The surface this nanobody covers is formed by two helices and their adjoining loops on an acetyltransferase (GNAT) domain protein from the Terrabacteria group.

Target sequence: MDYQEFGPERALEAIEIYGRNGWQDYLSQRDLIGRALDASLYTLGAFDGGRLAGFVRCVGDGTFVVLVQDLIVDPSYWRQGIGGTLLAHASQRFSQVPHFLLLTDEADGRANAFYQAMGMVTNDHGWDVAAYFRPRGRLLGA

Starting nanobody: QVQLVESGGGLVQPGRSLRLSCAASGYTIKGNVMAWYRQAPGKQRELVASIVTEGLTFYADSVKGRFTISRDNGKNTVYLQMNSLKPEDTAVYYCNVVFDDYWGQGTQVTVSS

Here is the predicted structure of the unmutated complex.
């Protein structure tokens, strides 16, 4: 498995992976995915002989804030350590950034256990911050 | 077939040390987040320590400064060095591949005078 950064030139492959994972909110706006990839800070792909098996997509300034927006693996490649490796790469790449964060479904016990094992905490662990959202729906990708 | 096999548990007096090992087969631990969990009788399973990279490790507050997680990628094995053991550390200790949710069978650690 080769880990390499990529951009909008692989938008069609990214669209297929979103689709195979049932991420319908991304599919309903597939014409914007190339723009999102182009504007992303860091998009690391896992490649199996040139085939995109999964990716992590981070946004932010890379200095003070990084948000992990997507962590996704093609279902045919699940349970082979690819997702864990992708996130470990992103965490190491931005290890000095004070705000390294993500949003995930509170009910997803496996995802939450993984992020806690990565040393991440929810905002109630002495951060004394509130998160505010405009009520325009949820787009969770981590 | 993925297997995680824990060893090194036992009965020890308070203040002593134990080293747990977790040998993985059918799964490469290099580059993956590995963790140790424990479960005491009547309690929920809790995270004890995790290793993301050799220089990036995390610990529960109750074990910080006493326990050290490490791994040997050449032996495909994760370790938990447990120093200054307390009765409160008594539990079954489980090795875990966090993202892919593979678990070992557990090894019993009992700290009693």
């Amino acid at each position: 498995m080769d880990y390499q950064e990529f951009g909008p030139e692989r938008a069609l492959e990214a669209i297929e992976i979103y689709g195979r994972n049932g991420w319908q909110d991304y599919l309903s706006q597939r014409d914007l995915i190339g723009r999102a990839l182009d504007a992303s800070l860091y998009t690391l792909g896992a490649f199996d002989g040139g085939r995109l098996a999964g990716f992590v997509r981070c946004v932010g300034d890379g200095t003070f804030v990084v948000l992990v927006q997507d962590l996704i693996v093609d279902p045919s490649y699940w349970r082979q350590g690819i997702g864990g490796t992708l996130l470990a790469h992103a965490s190491q790449r931005f290890s000095q950034v004070p705000h390294f964060l993500l949003l995930t479904d509170e009910a997803d016990g496996r995802a939450n256990a993984f992020y806690q094992a990565m040393g991440m905490v929810t905002n109630d662990h002495g951060w004394d911050v509130a998160a505010y959202f405009r009520p325009r729906g949820r787009l969770l990708g981590a | 077939q993925v297997q995680l096999v824990e060893s090194g548990g036992g009965l020890v007096q308070p203040g002593r040390s134990l080293r747990l090992s977790c040998a993985a087969s059918g799964y490469t631990i290099k580059g993956n987040v590995m963790a140790w969990y424990r479960q005491a009788p009547g309690k929920q399973r809790e995270l004890v320590a995790s290793i993301v990279t050799e220089g990036l490790t995390f610990y529960a507050d109750s074990v910080k400064g006493r326990f050290t997680i490490s791994r040997d990628n050449g032996k495909n094995t994760v370790y938990l060095q447990m120093n200054s053991l307390k009765p409160e550390d008594t539990a079954v200790y489980y090795c875990n591949v966090v993202f892919d949710d593979y678990w070992g069978q557990g090894t019993q650690v009992t700290v009693s005078s």

Nothing here is measured: every structure and outcome is a computed prediction. Numbering runs sequentially along each chain, without an antibody scheme. Each variant carries replacements in the parent, the best binder so far, whose binding loops are CDR1, CDR2 and CDR3.

## Variant 1

What happens on changing CDR3 tyrosine 102 to aspartate?

Prediction: The replacement is predicted to be harmful. An aromatic ring gives way to a short acid, but neither binder is placed reliably on the target, so contacts offer no explanation.

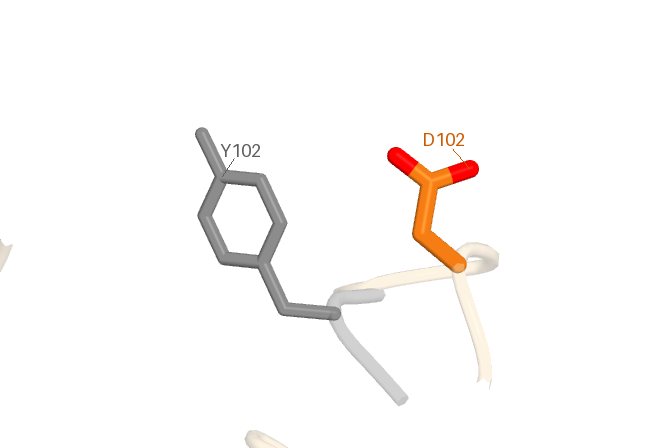
Tyrosine 102 (gray) to aspartate (orange), with the parent overlaid on the variant's pose and no target residue (blue elsewhere) near enough to draw. In every panel, a dashed line is a polar contact in that particular model; the text follows the consensus of the predictions, so the two can differ.

## Variant 2

How does CDR3 aspartate 100 to tyrosine fare?

Prediction: Trading this charge for a ring is predicted to be harmful. The binder's position remains uncertain, and so does the cause.

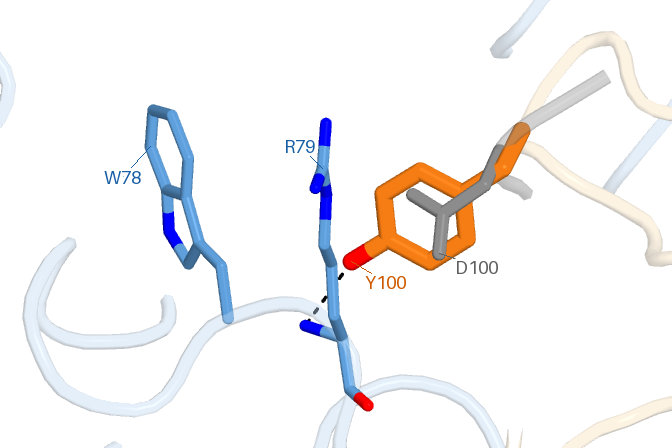
Aspartate 100 to tyrosine near target Trp78 and Arg79, with the parent overlaid on the variant's pose.

## Variant 3

What if CDR2 phenylalanine 58 to tryptophan accompanies aspartate 100 to tyrosine?

Prediction: Together they are predicted to be harmful. Both add aromatic bulk, yet no dependable interface emerges.

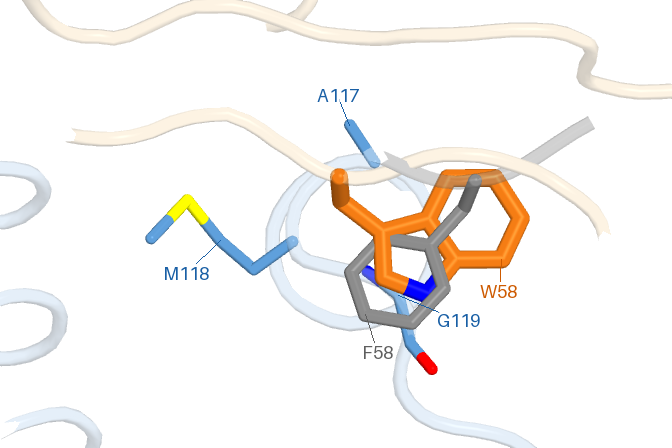
Phenylalanine 58 to tryptophan beside target Ala117, Met118 and Gly119.

## Variant 4

What does phenylalanine 58 to arginine do alone?

Prediction: A harmful effect is predicted. A flexible, positive side chain replaces a hydrophobic ring, with no trustworthy contacts to interpret.

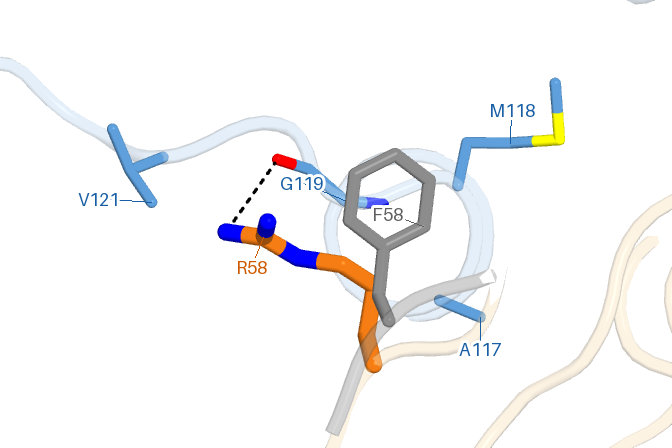
Phenylalanine 58 to arginine beside target Ala117, Met118, Gly119 and Val121.

## Variant 5

How do CDR1 glycine 31 to glutamine and CDR2 serine 50 to isoleucine combine?

Prediction: The pair is predicted to be harmful. Both residues grow and position 50 loses its hydroxyl, but the binder's placement stays unresolved.

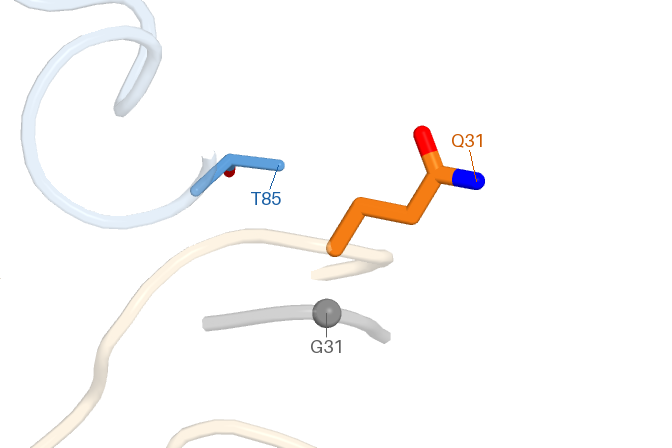
Glycine 31 to glutamine near target Thr85.

## Variant 6

What follows from CDR1 asparagine 32 to glutamate with phenylalanine 58 to serine?

Prediction: These are expected to be harmful. Adding an acid and removing a ring yields no credible pose, and the starting nanobody remains the parent.

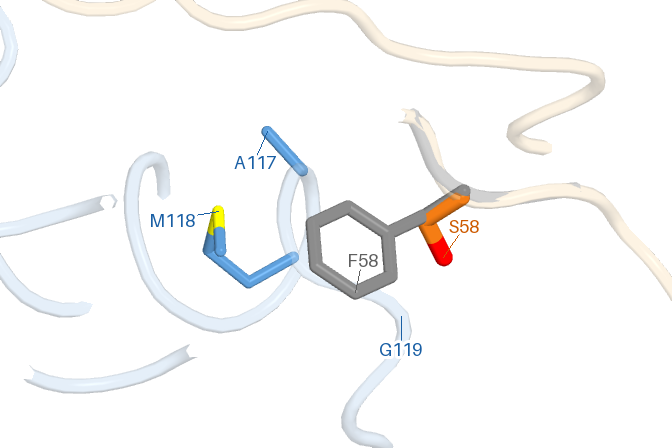
Phenylalanine 58 to serine near target Ala117, Met118 and Gly119, with the parent overlaid on the variant's pose.

## Variant 7

What about glycine 31 to asparagine with CDR3 phenylalanine 99 to glutamate?

Prediction: The pair is predicted to be helpful, and both replacements are kept. The previously unplaced binder now has a defined pose. Its Glu99 rests against target Phe114, while Asn31 grazes target Gln80 and Gly81. Glutamate may suit this spot because its carbon stem can lie against a ring while its tip accepts hydrogen bonds, though neither replacement is tested alone.

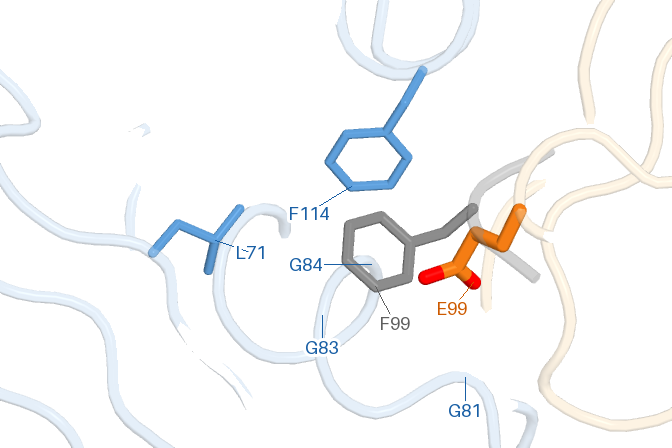
Phenylalanine 99 to glutamate among target Leu71, Gly81, Gly83, Gly84 and Phe114.

## Variant 8

How does the parent respond to serine 50 to asparagine and CDR3 valine 98 to lysine?

Prediction: This is predicted to be very harmful. In the parent, Ser50 hydrogen-bonds to the backbone of target Ala117, and Val98 nestles against target Phe114 and Ala117. The variant has no reliable pose. Larger polar side chains probably fit this hydrophobic patch poorly, although either could be responsible.

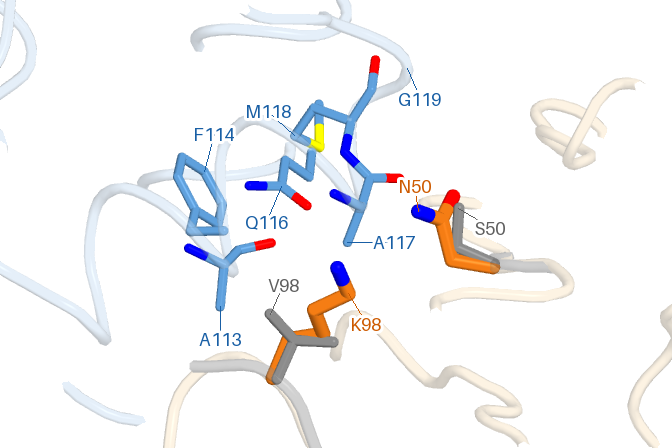
Serine 50 to asparagine and valine 98 to lysine, overlaid on the parent's pose near target Phe114, Ala117 and Met118.

## Variant 9

What comes of asparagine 32 to valine with CDR2 threonine 53 to aspartate?

Prediction: The combination is predicted to be harmful. The parent's Asn32 hydrogen-bonds to the backbone of target Gly81, and its Thr53 to target Thr85. Val32, lacking a polar side chain, only brushes Gly81, and Asp53 holds no lasting contact. Binder Leu47 also leaves target Gln116. The lost hydrogen bonds are a plausible cause.

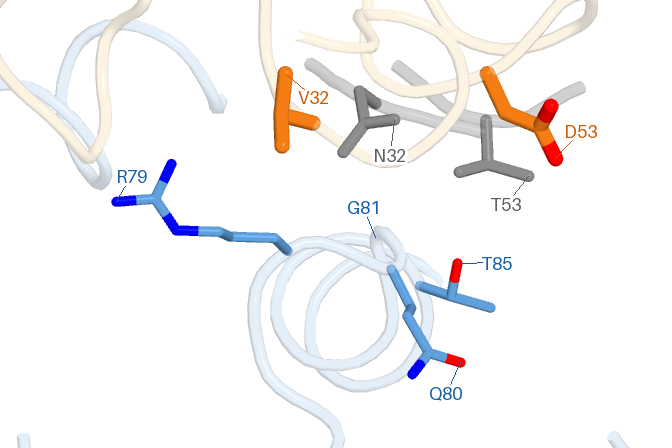
Asparagine 32 to valine and threonine 53 to aspartate near target Arg79, Gln80, Gly81 and Thr85.

## Variant 10

What is the effect of CDR2 leucine 56 to methionine?

Prediction: Methionine is predicted to be helpful and is carried forward. Leu56 scarcely reaches target Ala88, whereas Met56 settles against it. The longer, unbranched side chain seems to meet this helix better, even though binder Leu47 loses its contact with target Gln116.

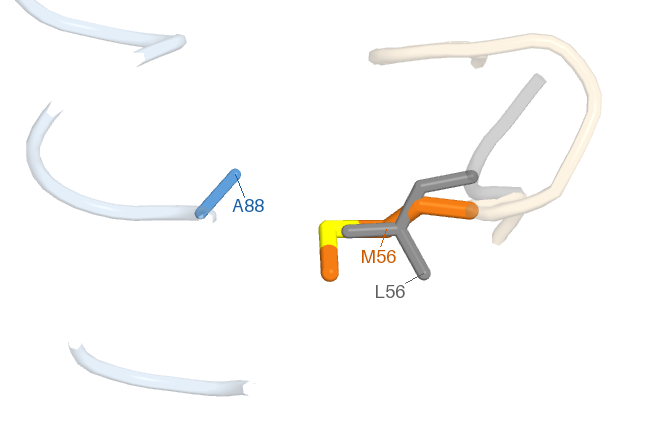
Leucine 56 to methionine beside target Ala88.

## Variant 11

How do CDR1 glycine 26 to aspartate and phenylalanine 58 to tyrosine fare?

Prediction: They are predicted to be harmful. Position 26 has no stable target contact either way, and Tyr58 lies against target Met118 and Gly119 as Phe58 does. Binder Asp100 even gains a salt bridge to target Arg79, so the contacts leave this result unexplained.

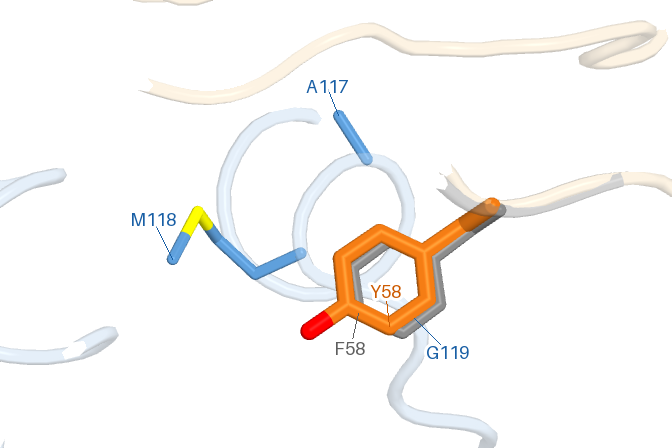
Phenylalanine 58 to tyrosine beside target Ala117, Met118 and Gly119.

## Variant 12

What if asparagine 31 to threonine joins phenylalanine 58 to isoleucine?

Prediction: A strongly harmful effect is predicted. Thr31 meets target Gln80 more fully than Asn31, and Ile58 still covers target Met118 and Gly119. Binder Leu47 gains contact with target Ala117 and Asp100 a salt bridge to target Arg79, but Asn32 loses its hydrogen bond to target Gly81. That loss, or the missing flat ring, may outweigh the gains.

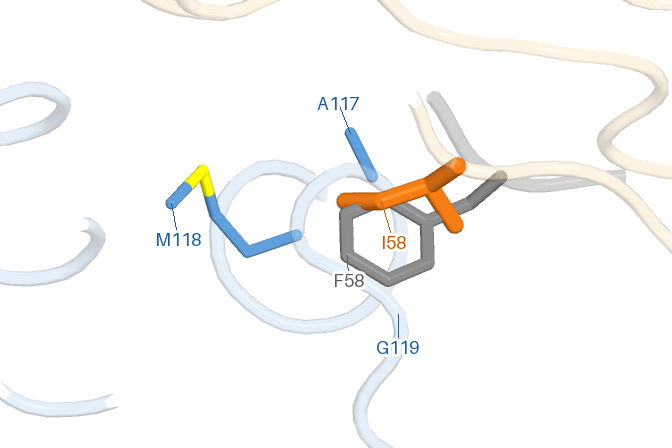
Phenylalanine 58 to isoleucine beside target Ala117, Met118 and Gly119.

## Variant 13

What results from asparagine 31 to glycine with phenylalanine 58 to asparagine?

Prediction: This pair is expected to be very harmful. Gly31 keeps faint contact with target Gln80 and Gly81 but loses Thr85. Asn58 retains the ring's neighbours and adds hydrogen bonds to the target backbone at Ala117 and Met118, while binder Asp100 forms a salt bridge with target Arg79. These bonds may not repay the cost of stripping water from polar groups, and glycine may loosen CDR1.

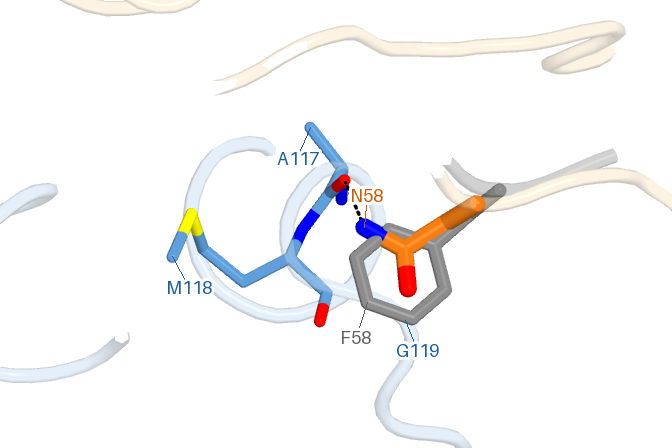
Phenylalanine 58 to asparagine beside target Ala117, Met118 and Gly119.

## Variant 14

What does CDR2 glycine 55 to glutamate do?

Prediction: It is predicted to be helpful and joins the parent. Neither residue touches the target consistently. The binder's framework Leu47 regains contact with target Gln116, so the benefit may be indirect.

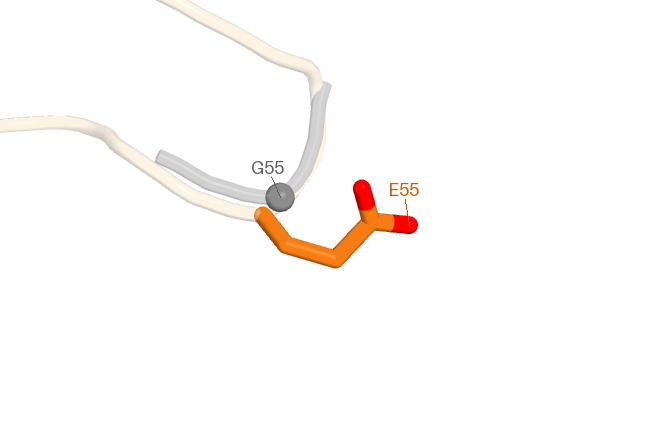
Glycine 55 to glutamate, with no target residue near enough to draw.

## Variant 15

How does CDR1 take tyrosine 27 to asparagine with asparagine 32 to lysine?

Prediction: Jointly they are predicted to be helpful, and both stay. Position 27 gives up a glancing contact with target Arg79, and position 32 shifts its hydrogen bond along the target backbone from Gly81 to Arg79. Elsewhere in the binder, Asp100 gains a backbone hydrogen bond to Arg79, while Tyr102 stops packing against that arginine and Leu47 leaves target Gln116. Lysine's reach may suit this target loop, but its contribution is not isolated.

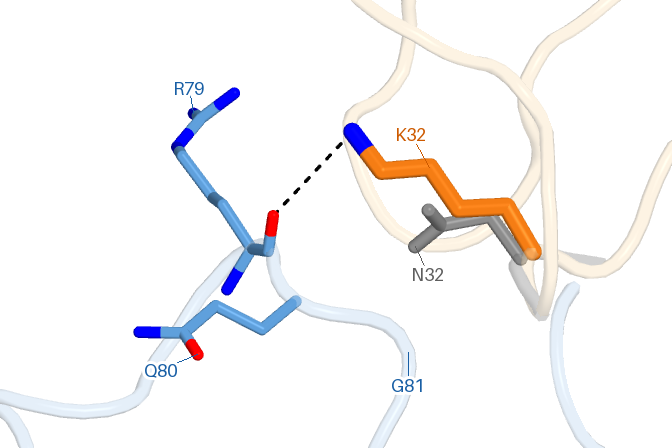
Asparagine 32 to lysine beside target Arg79, Gln80 and Gly81.

## Variant 16

What happens with aspartate 100 to valine?

Prediction: Valine is predicted to be highly harmful. It still leans on target Arg79, but the backbone hydrogen bond disappears. A branched, uncharged side chain probably complements arginine less well and may shift CDR3.

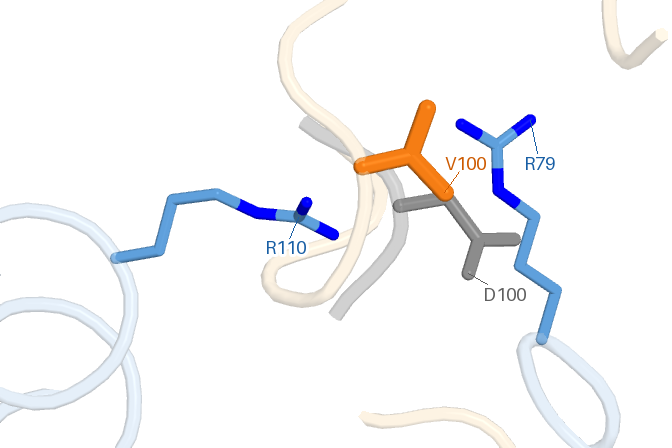
Aspartate 100 to valine near target Arg79 and Arg110.

## Variant 17

How does tyrosine 102 to aspartate fare in the present parent?

Prediction: Here it is predicted to be helpful, and it is retained. Tyrosine's hydrogen bond to target Arg79 becomes a salt bridge, while binder Val33 gains contact with target Met118, and Glu99 with target Gly81. The same replacement is predicted to be harmful in variant 1, suggesting that the acid pays off only once the binder holds it near the arginine.

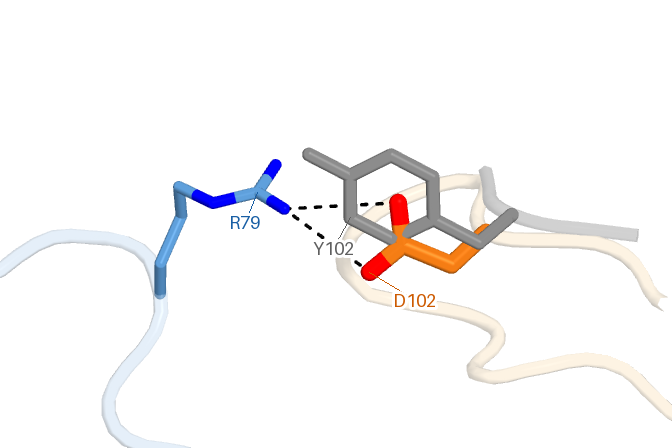
Tyrosine 102 to aspartate beside target Arg79.

## Variant 18

What follows from valine 98 to leucine?

Prediction: The change is predicted to be severely harmful. Val98 fits against target Phe114 and Ala117, whereas with leucine the binder cannot be placed reliably. Both residues are hydrophobic, so size or shape is the likely problem, consistent with the lysine in variant 8.

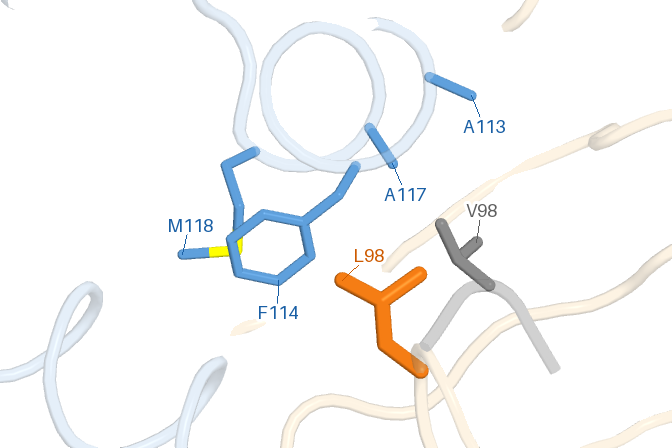
Valine 98 to leucine near target Ala113, Phe114, Ala117 and Met118.

## The resulting design

Variant 17 is the best overall, predicted to be far better than the start and to have a well-defined interface. It carries Asn27, Asn31, Lys32, Glu55, Met56, Glu99 and Asp102.

Final sequence: QVQLVESGGGLVQPGRSLRLSCAASGNTIKNKVMAWYRQAPGKQRELVASIVTEEMTFYADSVKGRFTISRDNGKNTVYLQMNSLKPEDTAVYYCNVVEDDDWGQGTQVTVSS

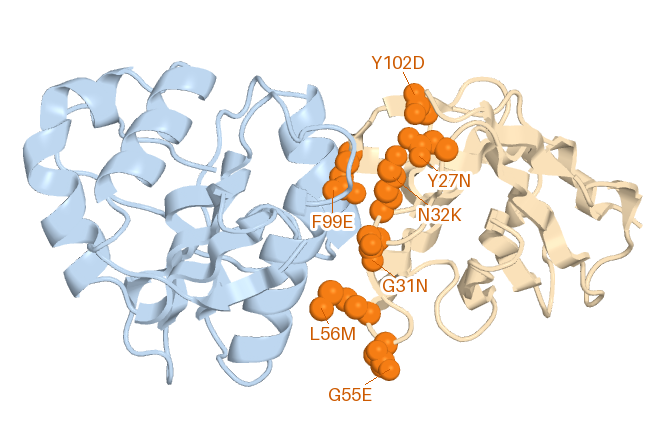
The final complex, with the target pale blue, the binder pale orange and side chains that differ from the start as orange spheres.

Against target Phe114, Ala117, Met118 and Gly119, the predictions favor closely fitted, mostly hydrophobic binder residues: valines at 33, 52 and 98, phenylalanine at 58, and a small hydrogen-bonding serine at 50. A flexible methionine at 56 reaches target Ala88 and Gln92 on the other helix.

Around target Arg79, they favor acids at binder positions 100 and 102 and a hydrogen-bond donor at 32. Binder Glu99 links the two regions, touching target Phe114 and hydrogen-bonding to the backbone of target Gly84.

The predictions argue against enlarging position 98 or making position 100 hydrophobic. More tentatively, since the evidence comes mostly from paired replacements, they discourage replacing Phe58 or removing the hydrogen-bonding groups at 32, 50 and 53.